The target is shikimate kinase from Xanthomonadaceae: MAESIVVYGPMASGKSLNAEAICQAYGLKRVVELDERLQRKGEDWQLSQNDVVMLTNDQALAERTAQRMRVKTVAITEARLRVGAAWRALR

The starting binder is a nanobody: QVQLVESGGGPVEAGGSLRLSCAASGRTSGLWLMAWFRQAPGKEREFLSVLNWRSGRTSIADSVKGRFTMSRDPAKITVYLQMNGLKPEDTAVYYCAASTVWYVFSEISEEKFGDWGQGTQVTVSS

Numbering runs sequentially along each chain, not by an antibody scheme. The site on the target includes a helix bearing A19, E20 and C23, a strand from R30 to E33, and loop residues such as S16, K29 and R88. The nanobody meets it with all three CDR loops. Every structure and binding effect described here is computed, and none is measured. Each candidate carries one or two swaps in the binder and is compared with the working design, the best so far.

## Positions 104 and 108

In CDR3, V104 rests against the target's K29, their backbones hydrogen-bonded, while I108 has no lasting contact. Does V104L with I108L retain, exceed or fall short of the starting design's predicted binding?

It exceeds it, and both swaps enter the working design. L104 keeps the same contacts and L108 stays clear of the target, so the contacts do not explain the gain.

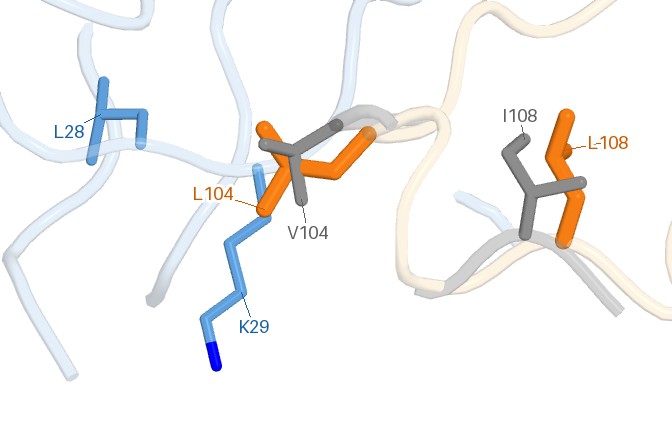
V104L and I108L near the target's L28 and K29, with old side chains gray, new ones orange and target residues blue. Each close-up shows one of several predicted models, with close polar atoms joined by dashes; the description keeps to bonds found in a majority of the models.

## Positions 27 and 57

R27 in CDR1 hydrogen-bonds to the backbone of the target's Q39, and R57 in CDR2 forms a salt bridge with its E20. Does R27V with R57H leave binding intact?

No, predicted binding is impaired. H57 trades the salt bridge for a hydrogen bond, V27 only grazes the target's R40, and the binder's S29 loses its bond to E36. The lost charge pairing may matter, but either swap could be responsible.

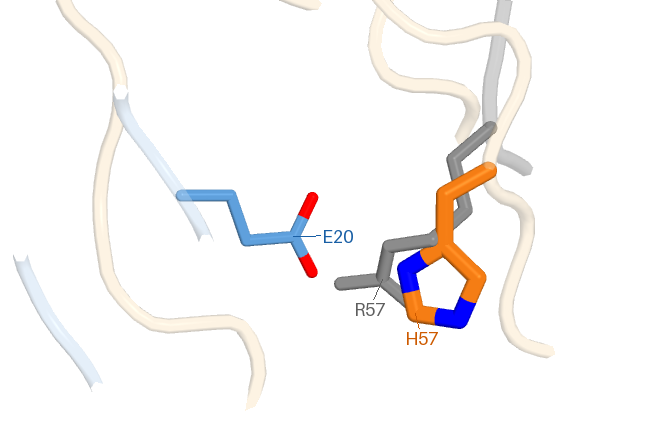
R57H beside the target's E20.

## Positions 32 and 102

W32 in CDR1 touches the target's S16, A19, V31, E33 and L55. W102 in CDR3 touches its E20, C23 and K29 through V31, pairing backbones with V31. Are W32F and W102F tolerated without loss of affinity?

Yes, predicted affinity even improves, and both are carried forward. F32 keeps A19, V31 and E33, while F102 keeps E20, C23, V31 and the backbone bond. The binder's L104 now reaches C23, though its E107 loses a salt bridge to K29. Smaller rings may fit more snugly between helix and strand.

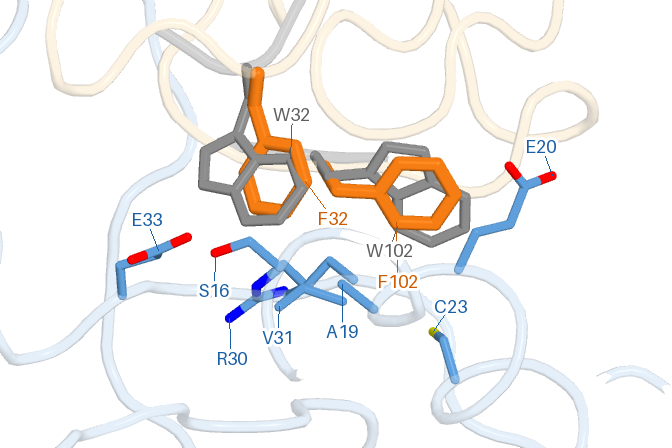
W32F and W102F among the target's A19, E20, C23, V31 and E33.

## Positions 27 and 29

The binder's R27 now lies against the target's L38, and S29 brushes its E36. How does R27I with S29D compare with the working design?

It falls short in predicted binding. I27 keeps the L38 contact, but D29 puts a negative charge near E36, so repulsion is a plausible contributor.

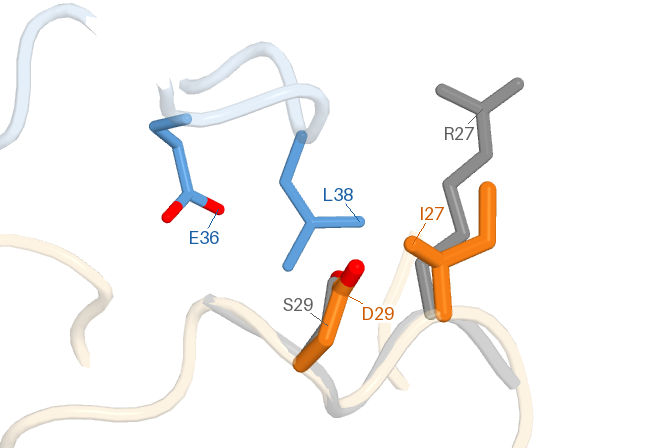
R27I and S29D with the target's E36 and L38.

## Positions 107 and 112

In CDR3, E107 grazes the target's K29, and K112 skims its G42, E43 and D44. Does binding survive E107D with K112D?

No, predicted binding drops sharply, and the complex cannot be modelled reliably. Reversing a positive charge beside acidic target residues could be costly, although the shorter side chain at 107 may contribute.

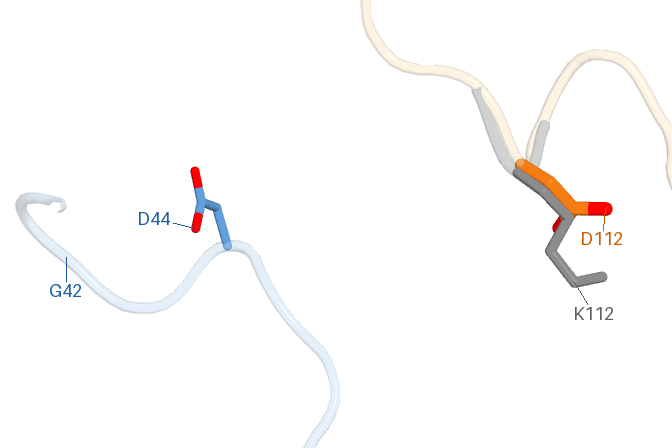
K112D near the target's G42 and D44.

## Positions 102 and 104

F102 touches the target's E20, C23 and V31, and L104 its C23 and K29, each also making a backbone hydrogen bond. Are F102Y and L104P tolerated?

No, much of the predicted affinity is lost, and no dependable arrangement emerges. Proline lacks a backbone NH and constrains the loop, which could disrupt the pairing. Tyrosine's hydroxyl may also be hard to accommodate.

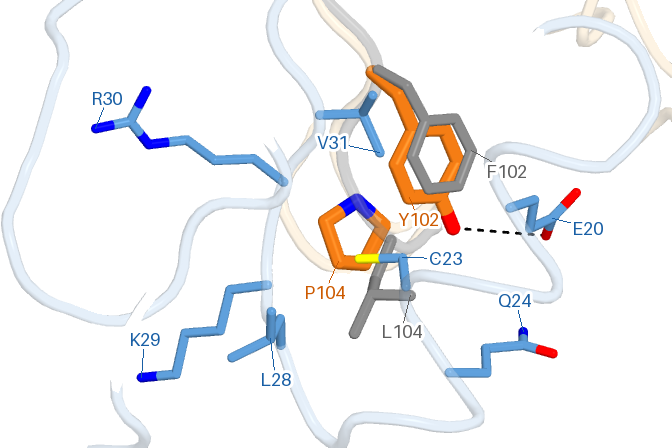
F102Y and L104P by the target's E20, C23, K29 and V31.

## Positions 99 and 114

At opposite ends of CDR3, S99 brushes the target's E43, and G114 its K41 and E43. Does S99A with G114R match, beat or trail the working design?

It trails far behind in predicted binding. A99 makes no lasting contact, R114 only skims the target's R40 and E43, and the binder's Y103 no longer leans on D44. These modest changes hardly explain the drop, which may involve the loop's shape.

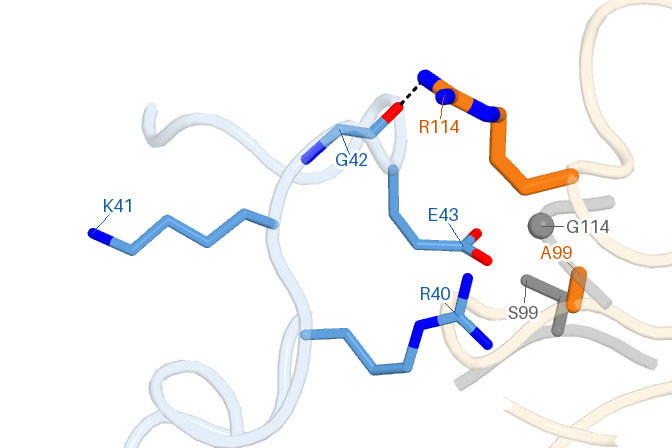
S99A and G114R near the target's R40, K41 and E43.

## Positions 29 and 99

The binder's S29 and S99 lightly touch the target's E36 and E43, respectively. Does S29L with S99N leave binding intact?

No, it is badly impaired in the prediction. Neither new residue engages the target. The binder's V101 gains contact with D44, but F32 loses E33 and L104 loses C23. The serines may help position their loops.

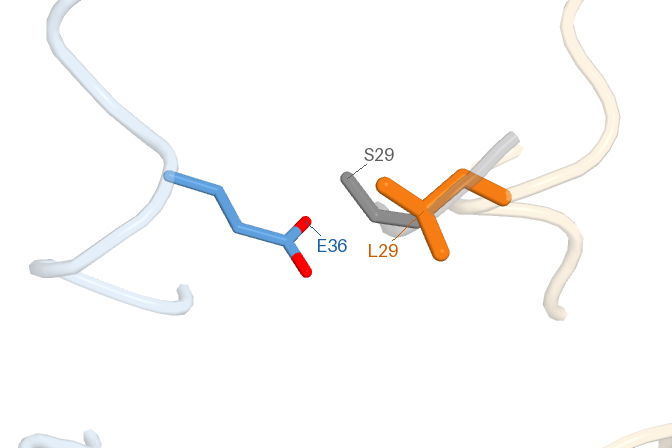
S29L near the target's E36.

## Position 99

S99 has only that light contact with the target's E43. Is S99D alone tolerated without loss of affinity?

No, predicted affinity falls steeply. D99 forms a salt bridge with the target's R40, and the binder's R54 settles against E33, yet T100 loses contact with R40 and Y103 with D44. A new salt bridge is no guarantee of gain. Since the alanine and asparagine candidates also fare badly, serine probably supports the shape of CDR3.

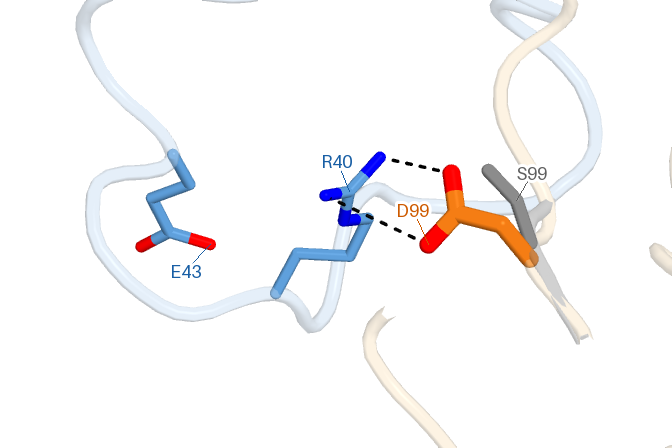
S99D with the target's R40 and E43.

## Positions 29 and 32

In CDR1, S29 brushes the target's E36, and F32 covers its A19, V31 and E33. Does S29L with F32L retain, exceed or fall short of the working design's binding?

It falls far short in the prediction, with the binder's placement uncertain. Leucine may cover this patch less well than a flat ring, but S29L has already appeared in a poor candidate, so the cause is unresolved.

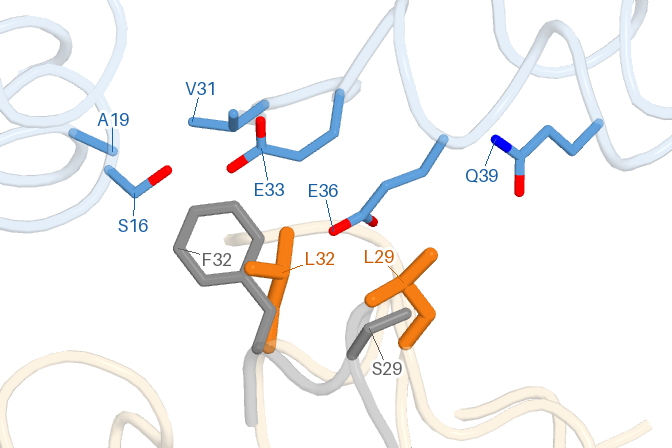
S29L and F32L with the target's A19, V31, E33 and E36.

## Positions 52 and 54

In CDR2, N52 hydrogen-bonds to the target's E20, while R54 bonds to its S16 and forms a salt bridge with E33. Does N52Q with R54H leave binding intact?

Yes, predicted binding is essentially untouched, and the working design stays as it is. Q52 bonds instead to the backbone of the target's S16, and H54 lies against S16 and L17. The binder's F32 also reaches S16, and F102 reaches A19. These gains may offset the lost polar contacts.

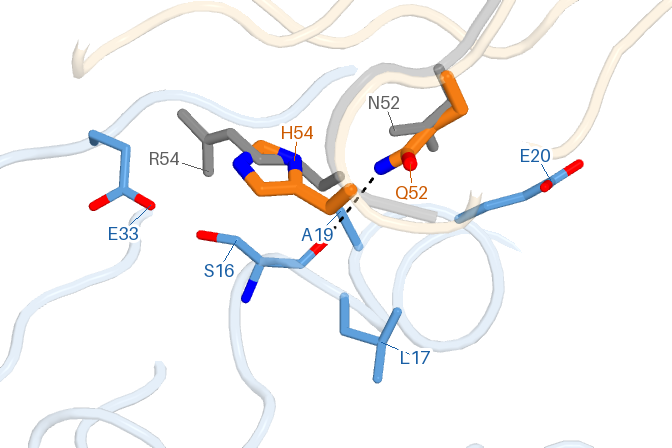
N52Q and R54H among the target's S16, L17, E20 and E33.

## Positions 32 and 104

F32 sits on the target's A19, V31 and E33, while L104 touches its C23 and pairs with K29. Are F32V and L104D tolerated?

No, the predicted loss of affinity is large, and no trustworthy complex results. Valine offers much less surface than phenylalanine, and aspartate puts charge where a hydrophobic side chain sat. Either could undermine the fit.

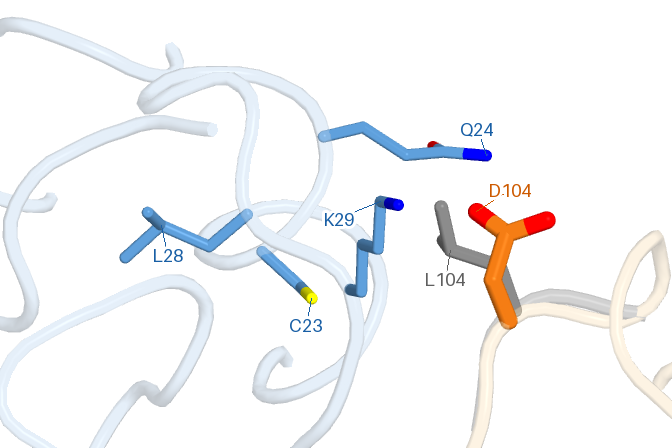
L104D, laid onto the working design's pose, with the target's C23, Q24, L28 and K29.

## Positions 102 and 114

F102 nestles against the target's E20, C23 and V31, and G114 grazes its K41 and E43. Where does F102V with G114R stand against the working design?

Far below it in predicted binding, with no reliable placement. Valine probably leaves a gap where the ring sat, though G114R also belongs to an earlier poor candidate and may share the responsibility.

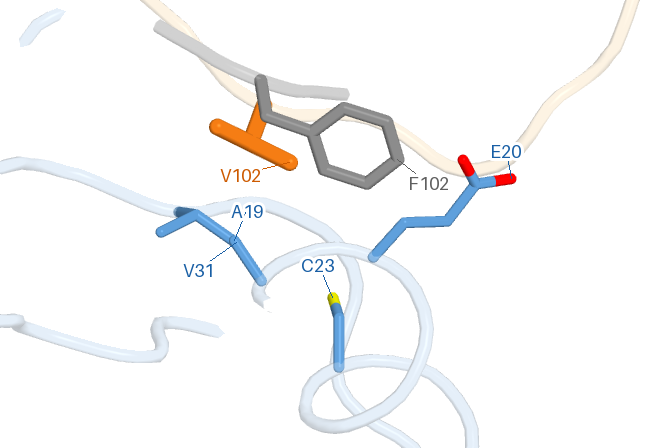
F102V, laid onto the working design's pose, with the target's A19, E20, C23 and V31.

## Position 52

N52 hydrogen-bonds to the target's acidic E20. Does N52K leave binding intact?

No, predicted binding is severely impaired, and the model finds no convincing complex. Opposite charges look attractive, but the binder's R57 already pairs with E20. The position may suit a neutral amide, such as asparagine or glutamine, better than a long, charged side chain.

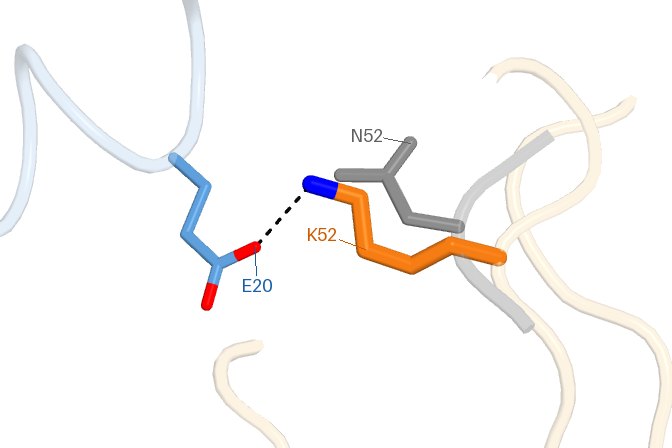
N52K beside the target's E20.

## Position 54

R54 touches and hydrogen-bonds to the target's S16 and pairs with its E33. Is R54K tolerated without loss of affinity?

Yes, and predicted affinity improves, so K54 joins the working design. It gives up the hydrogen bond but keeps the S16 contact and the salt bridge, while the binder's V101 gains contact with D44. Lysine may supply the charge with less bulk.

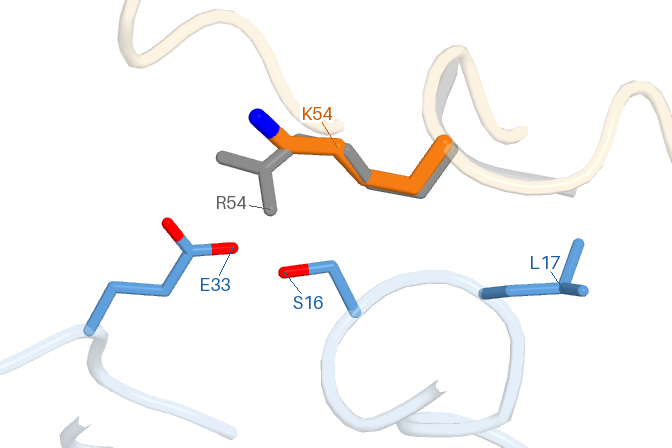
R54K with the target's S16, L17 and E33.

## Positions 101 and 114

V101 leans on the target's D44, and G114 now has no persistent contact. Does V101I with G114D retain, exceed or fall short of the working design's binding?

It exceeds it in the prediction, and both swaps are kept. I101 shifts to the target's V32 and Q46, while D114 stays unengaged. The binder's Y103 loses a hydrogen bond to D44, and L104 a contact with Q24. Hydrophobic contact with V32 is a plausible benefit, though neither swap is tested alone.

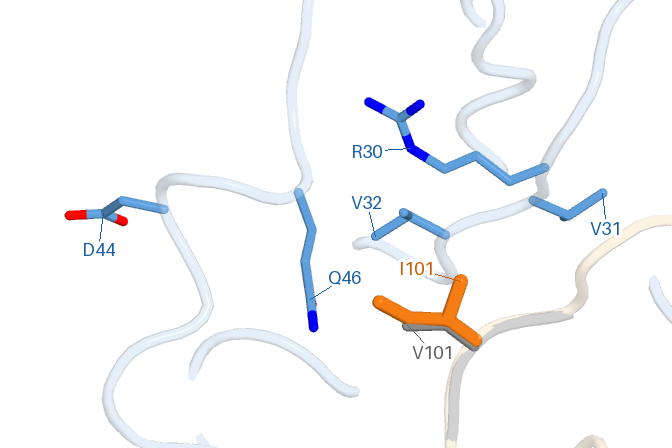
V101I near the target's V32, D44 and Q46.

## Positions 29 and 103

The binder's S29 now hydrogen-bonds to the target's E36, and Y103 lies along the target's R30. Does binding survive S29K with Y103K?

No, predicted binding suffers heavily, and the arrangement becomes uncertain. Lysine at 103 would replace a ring with a positive charge beside an arginine, and losing the small serine could add to the cost.

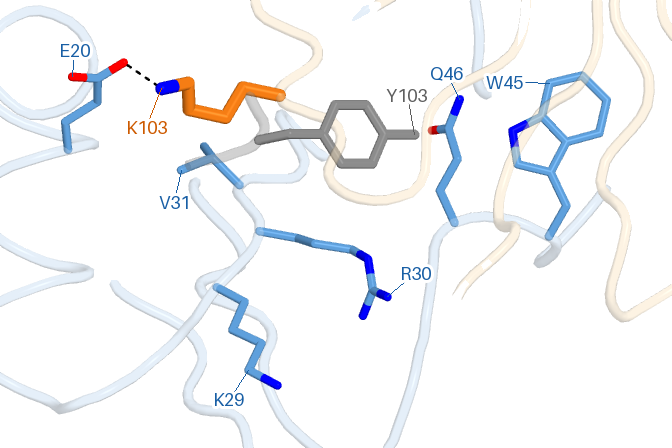
Y103K with the target's K29, R30, W45 and Q46.

## Positions 54 and 55

K54 touches the target's S16 and pairs with its E33, while S55 makes a backbone hydrogen bond with its R88. Are K54Y and S55Y tolerated?

No, predicted affinity drops a long way. Y54 keeps S16 without the salt bridge, Y55 touches and bonds to R88, and the binder's R57 no longer nestles against E20. The histidine candidate holds level without that bridge, so crowding by two large rings may also matter.

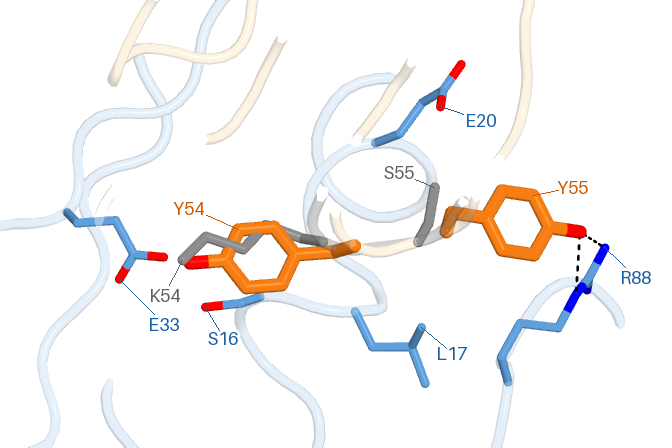
K54Y and S55Y with the target's S16, E20, E33 and R88.

## Position 30

G30 in CDR1 just brushes the target's E36. Does G30R match, beat or trail the working design?

It roughly matches it in predicted binding and is not adopted. The arginine lies against the target's E36 and forms a salt bridge with E43, but also approaches the positive R40. Attraction and repulsion may cancel.

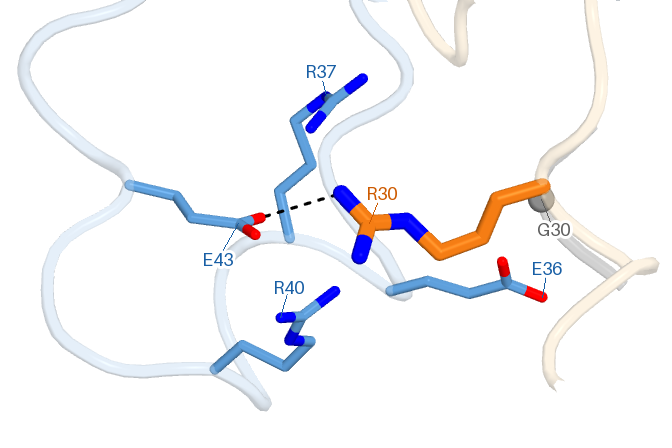
G30R among the target's E36, R40 and E43.

## What this target wants

The best design overall is: QVQLVESGGGPVEAGGSLRLSCAASGRTSGLFLMAWFRQAPGKEREFLSVLNWKSGRTSIADSVKGRFTMSRDPAKITVYLQMNGLKPEDTAVYYCAASTIFYLFSELSEEKFDDWGQGTQVTVSS

It carries W32F, R54K, V101I, W102F, V104L, I108L and G114D. Its interface is modelled with confidence, and it is predicted to bind far better than the starting design.

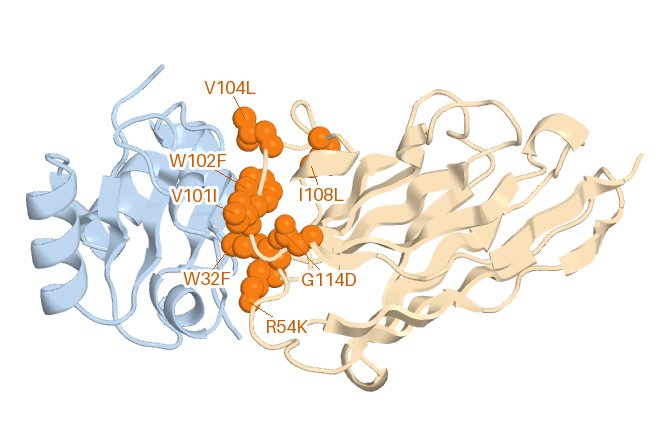
The whole final complex, with the target pale blue, the binder pale orange and side chains that differ from the start as orange spheres.

The predictions favor a hydrophobic center: phenylalanine at binder positions 32 and 102 around the target's A19, C23 and V31, isoleucine at 101 against V32, tyrosine at 103 along R30, and leucine at 104 by C23 and K29. Backbone bonds from 102 and 104 to the target's V31 and K29 persist from start to finish. Most evidence here comes from paired swaps, so individual preferences remain tentative.

Around that center, they favor lysine at 54 for the target's E33, arginine at 57 and a neutral amide at 52 near E20, and serine at 29, 55 and 99.

The clearest things to avoid are lysine at 52 and aspartate at 99, each sharply lowering predicted binding on its own. Paired swaps also argue against losing the rings at 32, 102 or 103, tyrosine at 102, proline or aspartate at 104, arginine at 114, aspartates at 107 and 112, and tyrosines at 54 and 55. The predictions favor preserving the central fit over adding salt bridges at its edge.